Engineer: The target is an HMA domain-containing protein from Candidatus Collierbacteria: MKINNLSFLINDMHCKSCIKIIEATLSEIPGVKITDSDFKKKTVSITYNIDTTTPEILINTIKEIGYKAEIV

The starting nanobody, numbered sequentially, is: QVQLQESGGGLVQPGGSLRLSCAASGSTGPLLLMGWYRQDPGKGRELVALIHSDGGIRYAGSVKGRFTISRDNAKNTVYLEMSSLKPEDTAVYYCNAYEDRGDLRARRFWGQGTQVTVSS

Predicted complex (target, then binder):
């Protein structure tokens, strides 16, 4: 099992429900698990299976629901 | 379990108008983000419009100025007013919603789709 960690900074999430939406969307992706989220810091952290997804796919998924993610 | 039911699709002439509705039932909590996506055969779903429970709205550039999204939180219903319709707006339109489940992770739901056809 090949697992990497990844953290996103999402400066344009402006409400607490934004983090719930982002978490729900990311959790649908096979091999992705949410490990932490912090609304004050605007961050969401995950582990992902490198065989099932990529950081590019994850960034694009967040973009499709209206948020801009940067890897930190 | 949330169920989403779209209605209001149909055949219209170029320049015409339609109003899509999507009613949500079976939710145990508030609906957060609601929206509309569309899909041509053989292509992926494309964002059309999103509306957040706090009033935030986003449109795809191709529909900005022609489409208006709104929601009625008391009825758990989202609307898409489409005007100045063009043949390229022809697609199946899907409703989408996120259910807030308190301490549990929110869940995303899709409707079955409603056909919009813009043709002479």
């Amino acid at each position: 099992m090949k697992i990497n960690n990844l953290s996103f900074l999402i400066n344009d999430m402006h409400c607490k429900s934004c983090i719930k939406i982002i978490e729900a969307t990311l959790s649908e992706i096979p091999g992705v698990k949410i490990t932490d989220s912090d609304f004050k810091k605007k961050t969401v952290s995950i582990t992902y299976n490198i065989d099932t997804t990529t950081p590019e796919i994850l960034i694009n998924t967040i973009k499709e629901i209206g948020y801009k993610a940067e890897i930190v | 379990q949330v169920q989403l039911q779209e209605s209001g699709g149909g055949l219209v002439q170029p320049g015409g108008s339609l109003r899509l509705s999507c009613a949500a039932s079976g939710s145990t909590g508030p609906l957060l983000l609601m929206g509309w996506y569309r899909q041509d055969p053989g292509k992926g779903r494309e964002l059309v419009a999103l509306i957040h429970s706090d009033g935030g709205i986003r449109y795809a550039g191709s529909v900005k100025g022609r489409f208006t999204i709104s929601r009625d939180n008391a009825k758990n219903t989202v609307y898409l007013e489409m005007s100045s319709l063009k043949p390229e707006d022809t697609a199946v339109y899907y409703c989408n919603a996120y259910e807030d489940r308190g301490d549990l992770r929110a869940r995303r739901f899709w409707g079955q789709g409603t056909q919009v056809t813009v043709s002479s």

Analyst: All structures and binding outcomes here are computed, and none has been checked by experiment.

Engineer: The first mutant carries Leu32→Asp in CDR1 and Arg58→Lys in CDR2. Leu32 rests on the target's Ser17 and Ile21, and Arg58 hydrogen-bonds to its Gly66 backbone. Does the pair weaken or strengthen binding?

Analyst: It greatly weakens predicted binding, and no reliable pose emerges. Lysine keeps arginine's charge, so the likelier problem is a carboxylate against the target's hydrophobic Ile21.

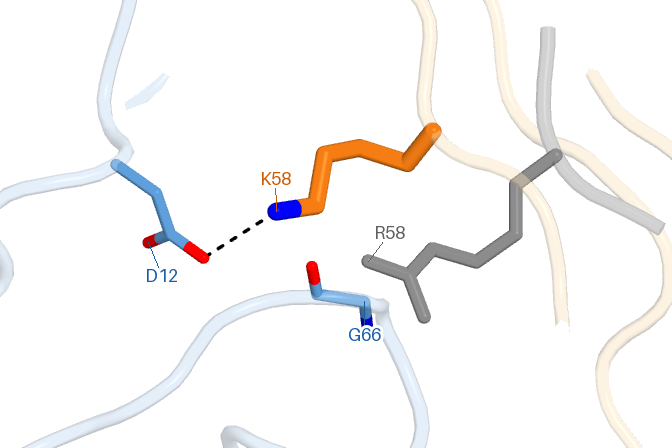
Arg58→Lys near target Asp12 and Gly66, with the old side chain gray, the new one orange and target residues blue. Only one of the repeated predictions is pictured each time, with dashes for its possible hydrogen bonds; the text goes by what most predictions agree on, which may be fewer bonds.

Engineer: Do Leu32→Pro and Asp54→Arg cost us anything? Asp54, in CDR2, only grazes the target's Cys15.

Analyst: Yes, much of the predicted binding is lost, and the placement is uncertain. Proline may distort CDR1, though the charge reversal could also contribute.

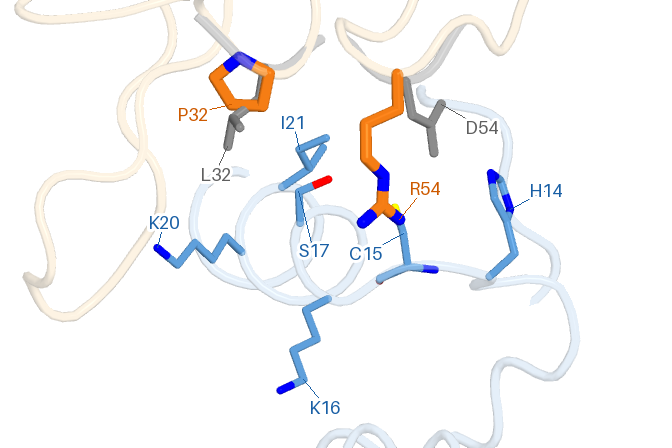
Leu32→Pro and Asp54→Arg, overlaid on the reference pose, near target Cys15, Ser17 and Ile21.

Engineer: Leu50 in CDR2 touches the target's Ile65. Tyr98 in CDR3 lies against its Ile21 and Ala24 and hydrogen-bonds to its Thr25. Does a Leu50→Phe, Tyr98→Leu mutant hold on more tightly?

Analyst: Seemingly not; its modelled grip loosens sharply, with no settled pose. Both sites stay hydrophobic, which suggests that shape matters too.

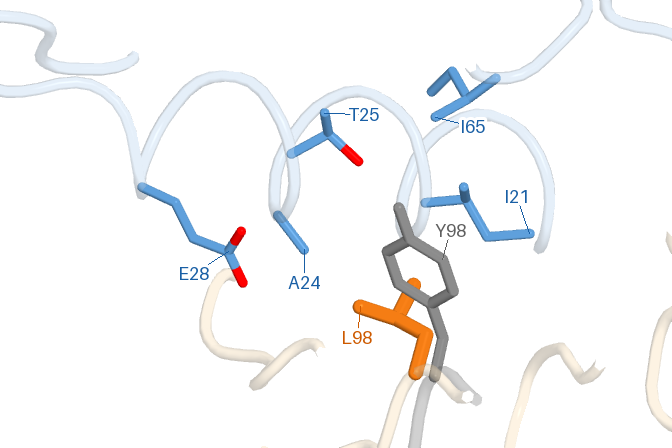
Tyr98→Leu near target Ile21, Ala24 and Thr25.

Engineer: Arg108 in CDR3 forms a salt bridge with the target's Glu28. True or false: Tyr98→Arg with Arg108→Val binds less tightly than the reference, still our starting design.

Analyst: True, far less tightly in the prediction, and without a dependable pose. Valine cannot form that bridge, and Arg98 probably suits the nonpolar helix face poorly.

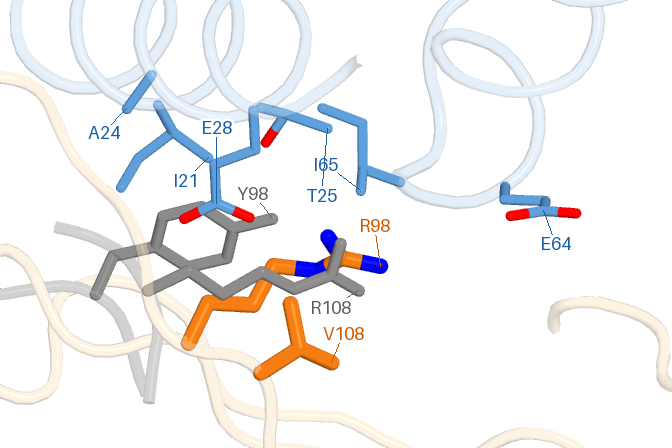
Tyr98→Arg and Arg108→Val near target Ile21, Ala24 and Glu28.

Engineer: How do Leu32→Glu and Ala106→Val alter recognition? Ala106, in CDR3, sits against the target's Lys20.

Analyst: Predicted recognition worsens greatly, leaving the contacts unresolved. Glutamate again brings charge toward the target's Ile21, and branched valine might crowd its Lys20.

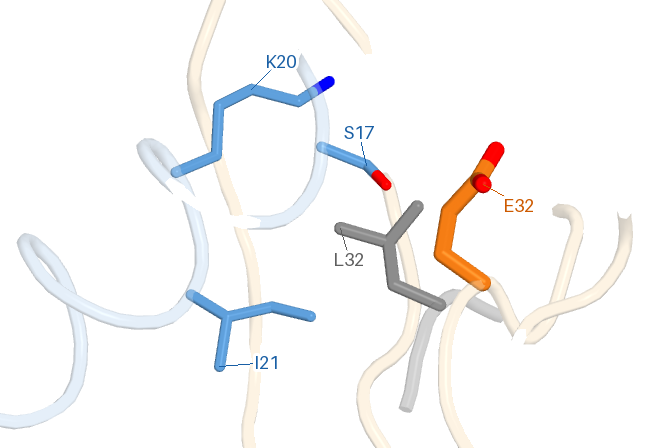
Leu32→Glu near target Ser17, Lys20 and Ile21.

Engineer: Asp100 in CDR3 makes a salt bridge to the target's Lys20. Does Leu32→Lys with Asp100→Ser weaken or strengthen binding?

Analyst: It weakens computed binding severely, and no clear pose remains. The pair removes an acid and adds a base near the target's Lys20, plausibly turning attraction into repulsion.

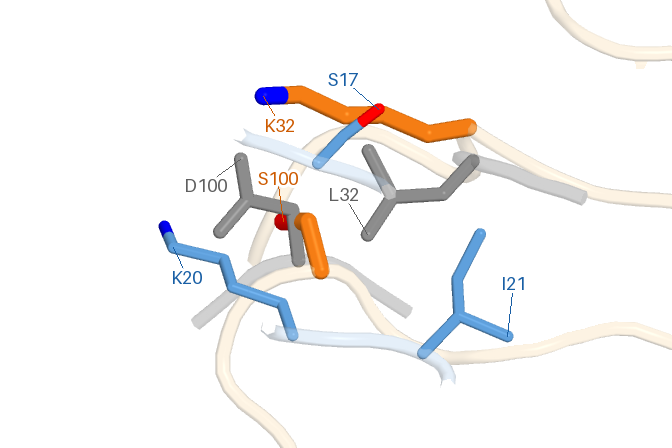
Leu32→Lys and Asp100→Ser, overlaid on the reference pose, near target Ser17, Lys20 and Ile21.

Engineer: Leu33 in CDR1 shares the target's Ile21 with Tyr98. Is there a cost to Leu33→Ile plus Tyr98→Asp?

Analyst: Yes, a large predicted loss, with the binder's position in doubt. Replacing a ring with a small acid on a hydrophobic surface looks the harsher change.

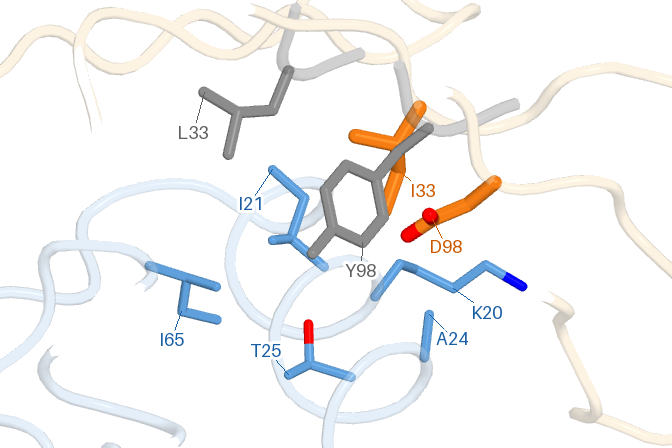
Leu33→Ile and Tyr98→Asp near target Ile21, Ala24 and Thr25.

Engineer: The backbone of Gly102 in CDR3 hydrogen-bonds to the target's Lys20. Does a Leu32→Asp, Gly102→Arg mutant hold on more tightly?

Analyst: Seemingly not; the modelled grip is much looser and the pose unreliable. Asp32 is again suspect, and arginine may restrict the loop or repel that lysine.

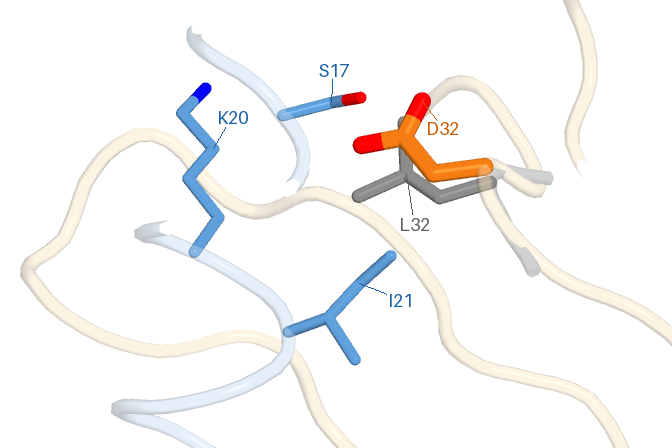
Leu32→Asp, overlaid on the reference pose, near target Ser17, Lys20 and Ile21.

Engineer: True or false: Asp54→Phe, beside the target's Cys15, with Tyr98→Trp, over its Ile21 and Ala24, binds less tightly than the reference.

Analyst: True, predicted binding falls, though less drastically than in the earlier mutants. The pose is still uncertain. Tryptophan keeps an aromatic face but may be too bulky, and Phe54's part is unknown.

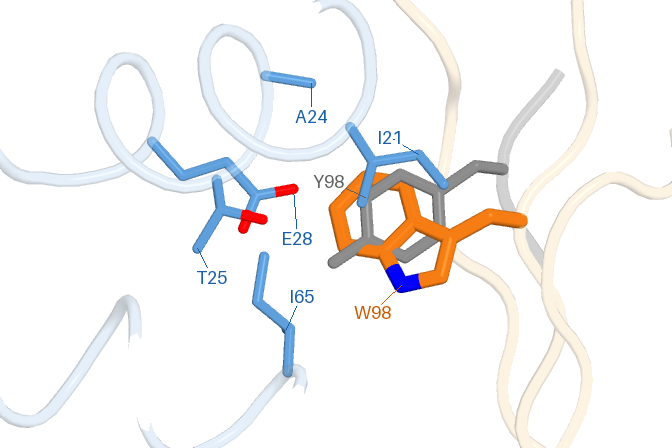
Tyr98→Trp near target Ile21, Ala24 and Thr25.

Engineer: How does Arg58→Lys, at the target's Gly66, alter recognition alongside Arg107→Asp? Arg107, in CDR3, has no lasting target contact.

Analyst: Predicted recognition worsens, with no trustworthy pose. The contacts don't explain it, though reversing a charge could unsettle CDR3 indirectly.

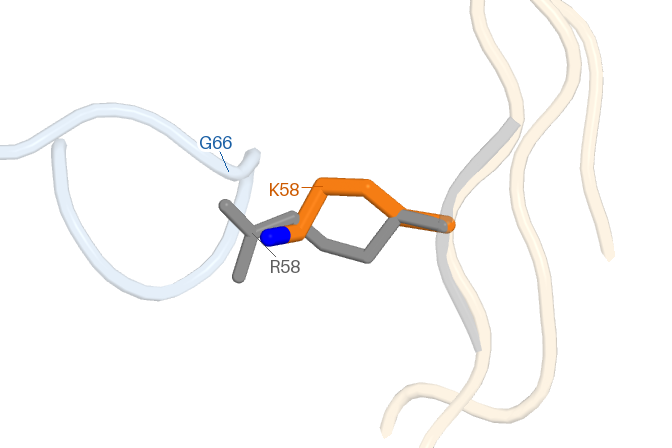
Arg58→Lys, overlaid on the reference pose, near target Gly66.

Engineer: Do Leu33→Val and Ala106→Pro weaken or strengthen binding? The old residues touch the target's Ile21 and Lys20, respectively.

Analyst: They weaken it in the prediction, and the arrangement is unclear. Valine may fall short of that isoleucine, while proline could bend CDR3.

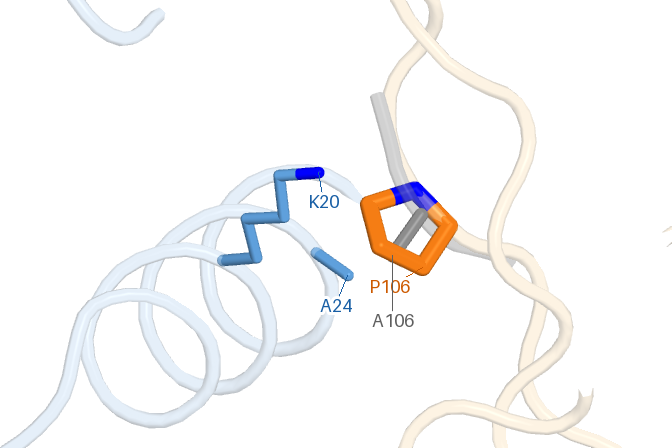
Ala106→Pro near target Lys20 and Ala24.

Engineer: Does Leu32→Glu, at the target's Ser17 and Ile21, cost anything when paired with Asp54→Ser, by its Cys15?

Analyst: Yes, computed binding drops steeply, without a firm pose. Every mutant replacing Leu32 has fared badly, which suggests its nonpolar packing matters, although it never changes alone.

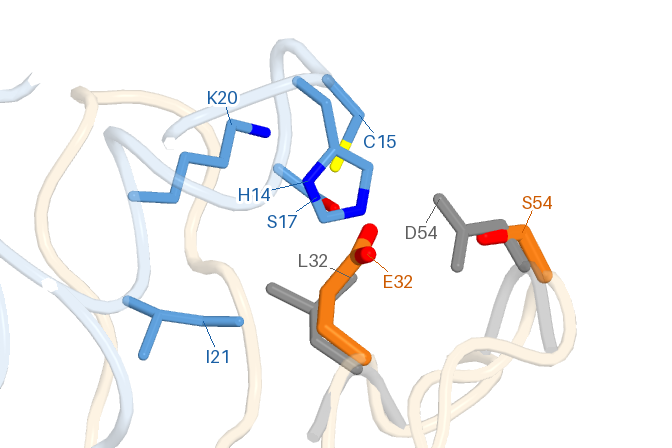
Leu32→Glu and Asp54→Ser, overlaid on the reference pose, near target Cys15, Ser17 and Ile21.

Engineer: Does the binder hold on more tightly with Leu33→Tyr, against the target's Ile21, and Asp54→Asn, near its Cys15?

Analyst: Seemingly not; the predicted grip slackens greatly and the contacts are undefined. Smaller, equal-sized and larger replacements for Leu33 all appear in poorer mutants, hinting at a close fit for leucine.

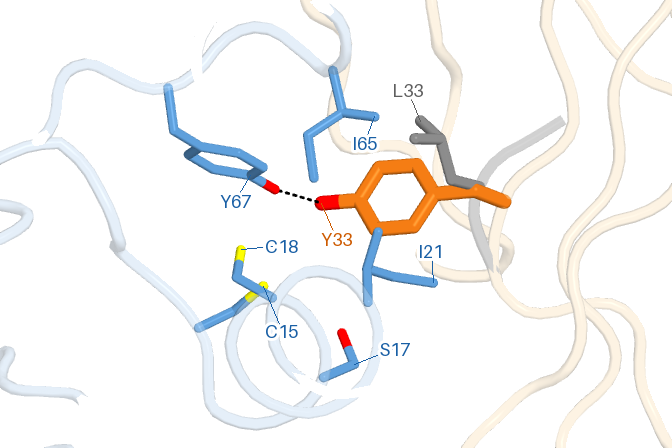
Leu33→Tyr near target Cys18, Ile21 and Ile65.

Engineer: Arg58 bonds to the target's Gly66, and Tyr98 to its Thr25. True or false: Arg58→Lys with Tyr98→Phe binds less tightly than the reference.

Analyst: False; it is predicted to bind more tightly and becomes the reference. Lys58 keeps the Gly66 contacts and adds a salt bridge to the target's Asp12. Phe98 gives up the Thr25 bond but reaches the target's Ile65 as well as Ile21 and Ala24. The binder's Asp54 also gains a hydrogen bond to the target's His14.

A plain benzene ring probably suits this hydrophobic patch, but neither mutation can claim the gain alone. Lys58's earlier setbacks may owe more to its partners.

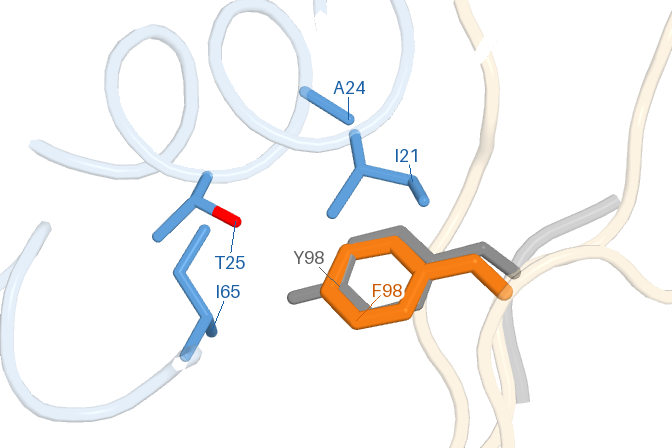
Tyr98→Phe near target Ile21, Ala24, Thr25 and Ile65.

Engineer: With Lys58 and Phe98 retained, how do Leu50→Met and Asp100→Glu alter recognition? The old residues meet the target's Ile65 and Lys20, respectively.

Analyst: Predicted recognition worsens greatly, with no convincing pose. Both swaps preserve chemical character, so side-chain length and shape may matter at one or both sites.

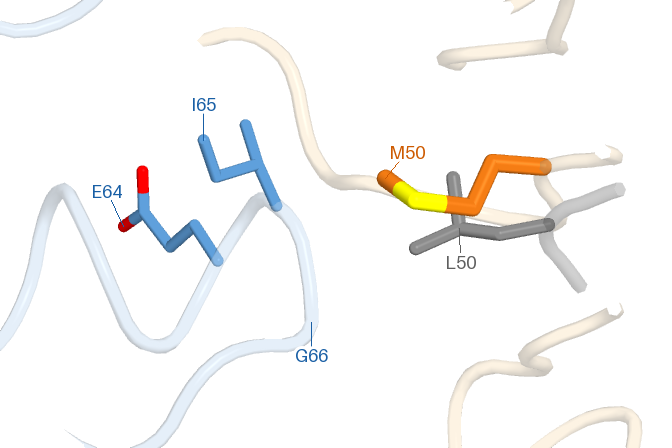
Leu50→Met near target Glu64, Ile65 and Gly66.

Engineer: Phe98 covers the target's Ile21, Ala24 and Ile65, and Ala106 touches its Lys20. Do Phe98→Met and Ala106→Trp weaken or strengthen binding?

Analyst: They weaken modelled binding sharply, leaving the pose undetermined. Methionine lacks the flat ring, and tryptophan may not fit where alanine does.

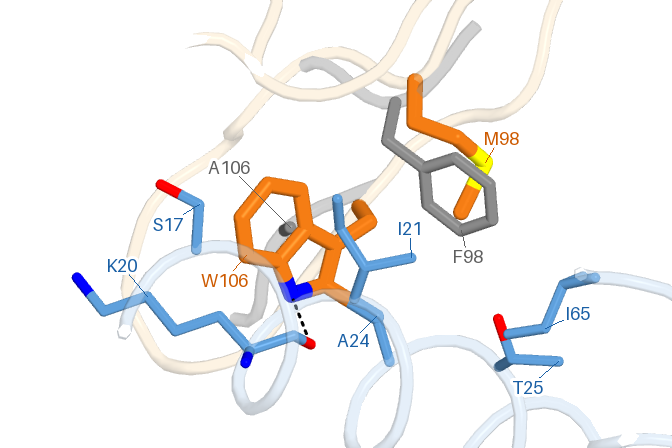
Phe98→Met and Ala106→Trp near target Lys20, Ile21, Ala24 and Ile65.

Engineer: Do Gly102→Glu and Arg108→Tyr cost us anything? Gly102's backbone bonds to the target's Lys20, and Arg108 pairs with its Glu28.

Analyst: Yes, the predicted loss is large and the placement doubtful. Tyrosine, like valine earlier, cannot keep the salt bridge, and the loop may need glycine's flexibility.

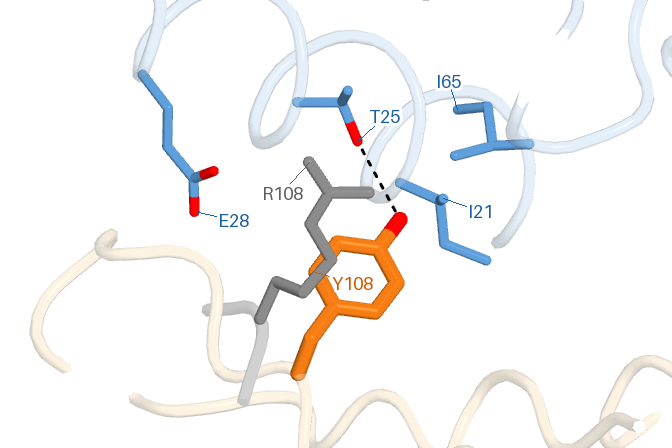
Arg108→Tyr near target Thr25 and Glu28.

Engineer: In CDR2, His52 touches the target's His14 and Cys15 and hydrogen-bonds to its Ser17, while Gly56 makes no regular contact. Does a His52→Tyr, Gly56→Val mutant hold on more tightly?

Analyst: Seemingly yes; predicted binding improves, and both mutations are kept. Tyr52 lies against the target's His14, Ile21 and Tyr67 and hydrogen-bonds to its Ile65 backbone, while Val56 also meets His14. Lost are His52's Ser17 bond and Cys15 contact, Leu32's contact with Ser17 and Gly102's bond to Lys20. The added packing probably outweighs these, though the two mutations' shares can't be separated.

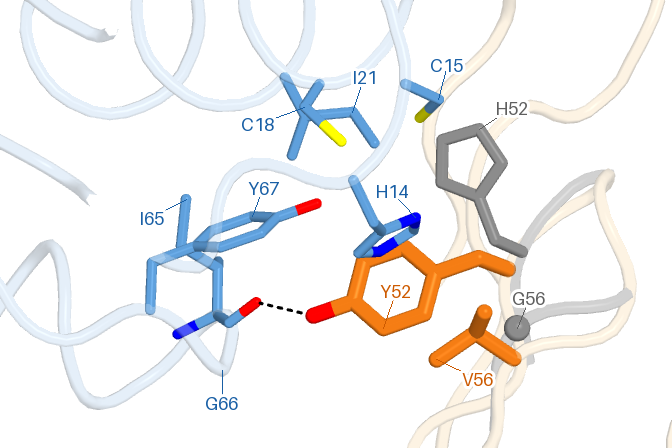
His52→Tyr and Gly56→Val near target His14, Ile21, Ile65 and Tyr67.

Engineer: Which design is best overall?

Analyst: That one, combining His52→Tyr, Gly56→Val, Arg58→Lys and Tyr98→Phe. It is predicted to bind far better than the start, with moderate confidence in its interface.

Its sequence is: QVQLQESGGGLVQPGGSLRLSCAASGSTGPLLLMGWYRQDPGKGRELVALIYSDGVIKYAGSVKGRFTISRDNAKNTVYLEMSSLKPEDTAVYYCNAFEDRGDLRARRFWGQGTQVTVSS

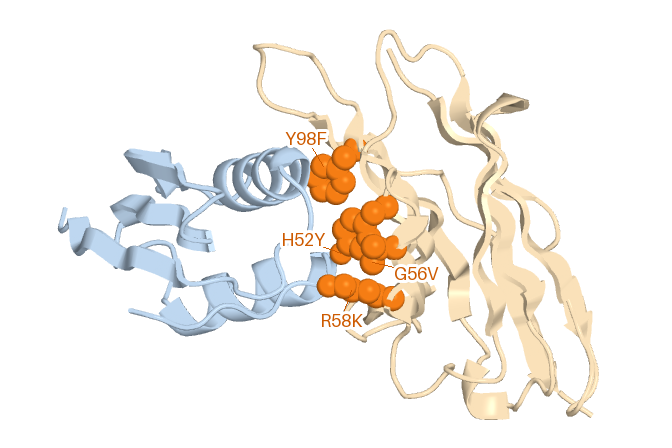
The final complex, with the target pale blue, the binder pale orange and side chains differing from the start as orange spheres.

Engineer: What does this target want from a binder?

Analyst: The predictions favor closely fitted hydrophobic side chains over the target's helical Ile21, Ala24 and Ile65: binder leucines at 32, 33 and 50, and phenylalanine at 98. They also favor Tyr52 and Val56 against the target's His14 loop, and a small Ala106 beside its Lys20.

Around that core, they favor complementary charges: binder Lys58 with target Asp12, Asp100 with Lys20, and Arg108 with Glu28. Hydrogen bonds run from binder Asp54 to target His14, Arg105 to Ser27, and framework Tyr37 to the Glu64 backbone.

Since the mutations all come in pairs, the cautions are inferences. The predictions argue against charge at binder positions 32 or 98, proline at 32 or 106, reshaping the leucines, enlarging Ala106, and disturbing the salt bridges to the target's Lys20 and Glu28.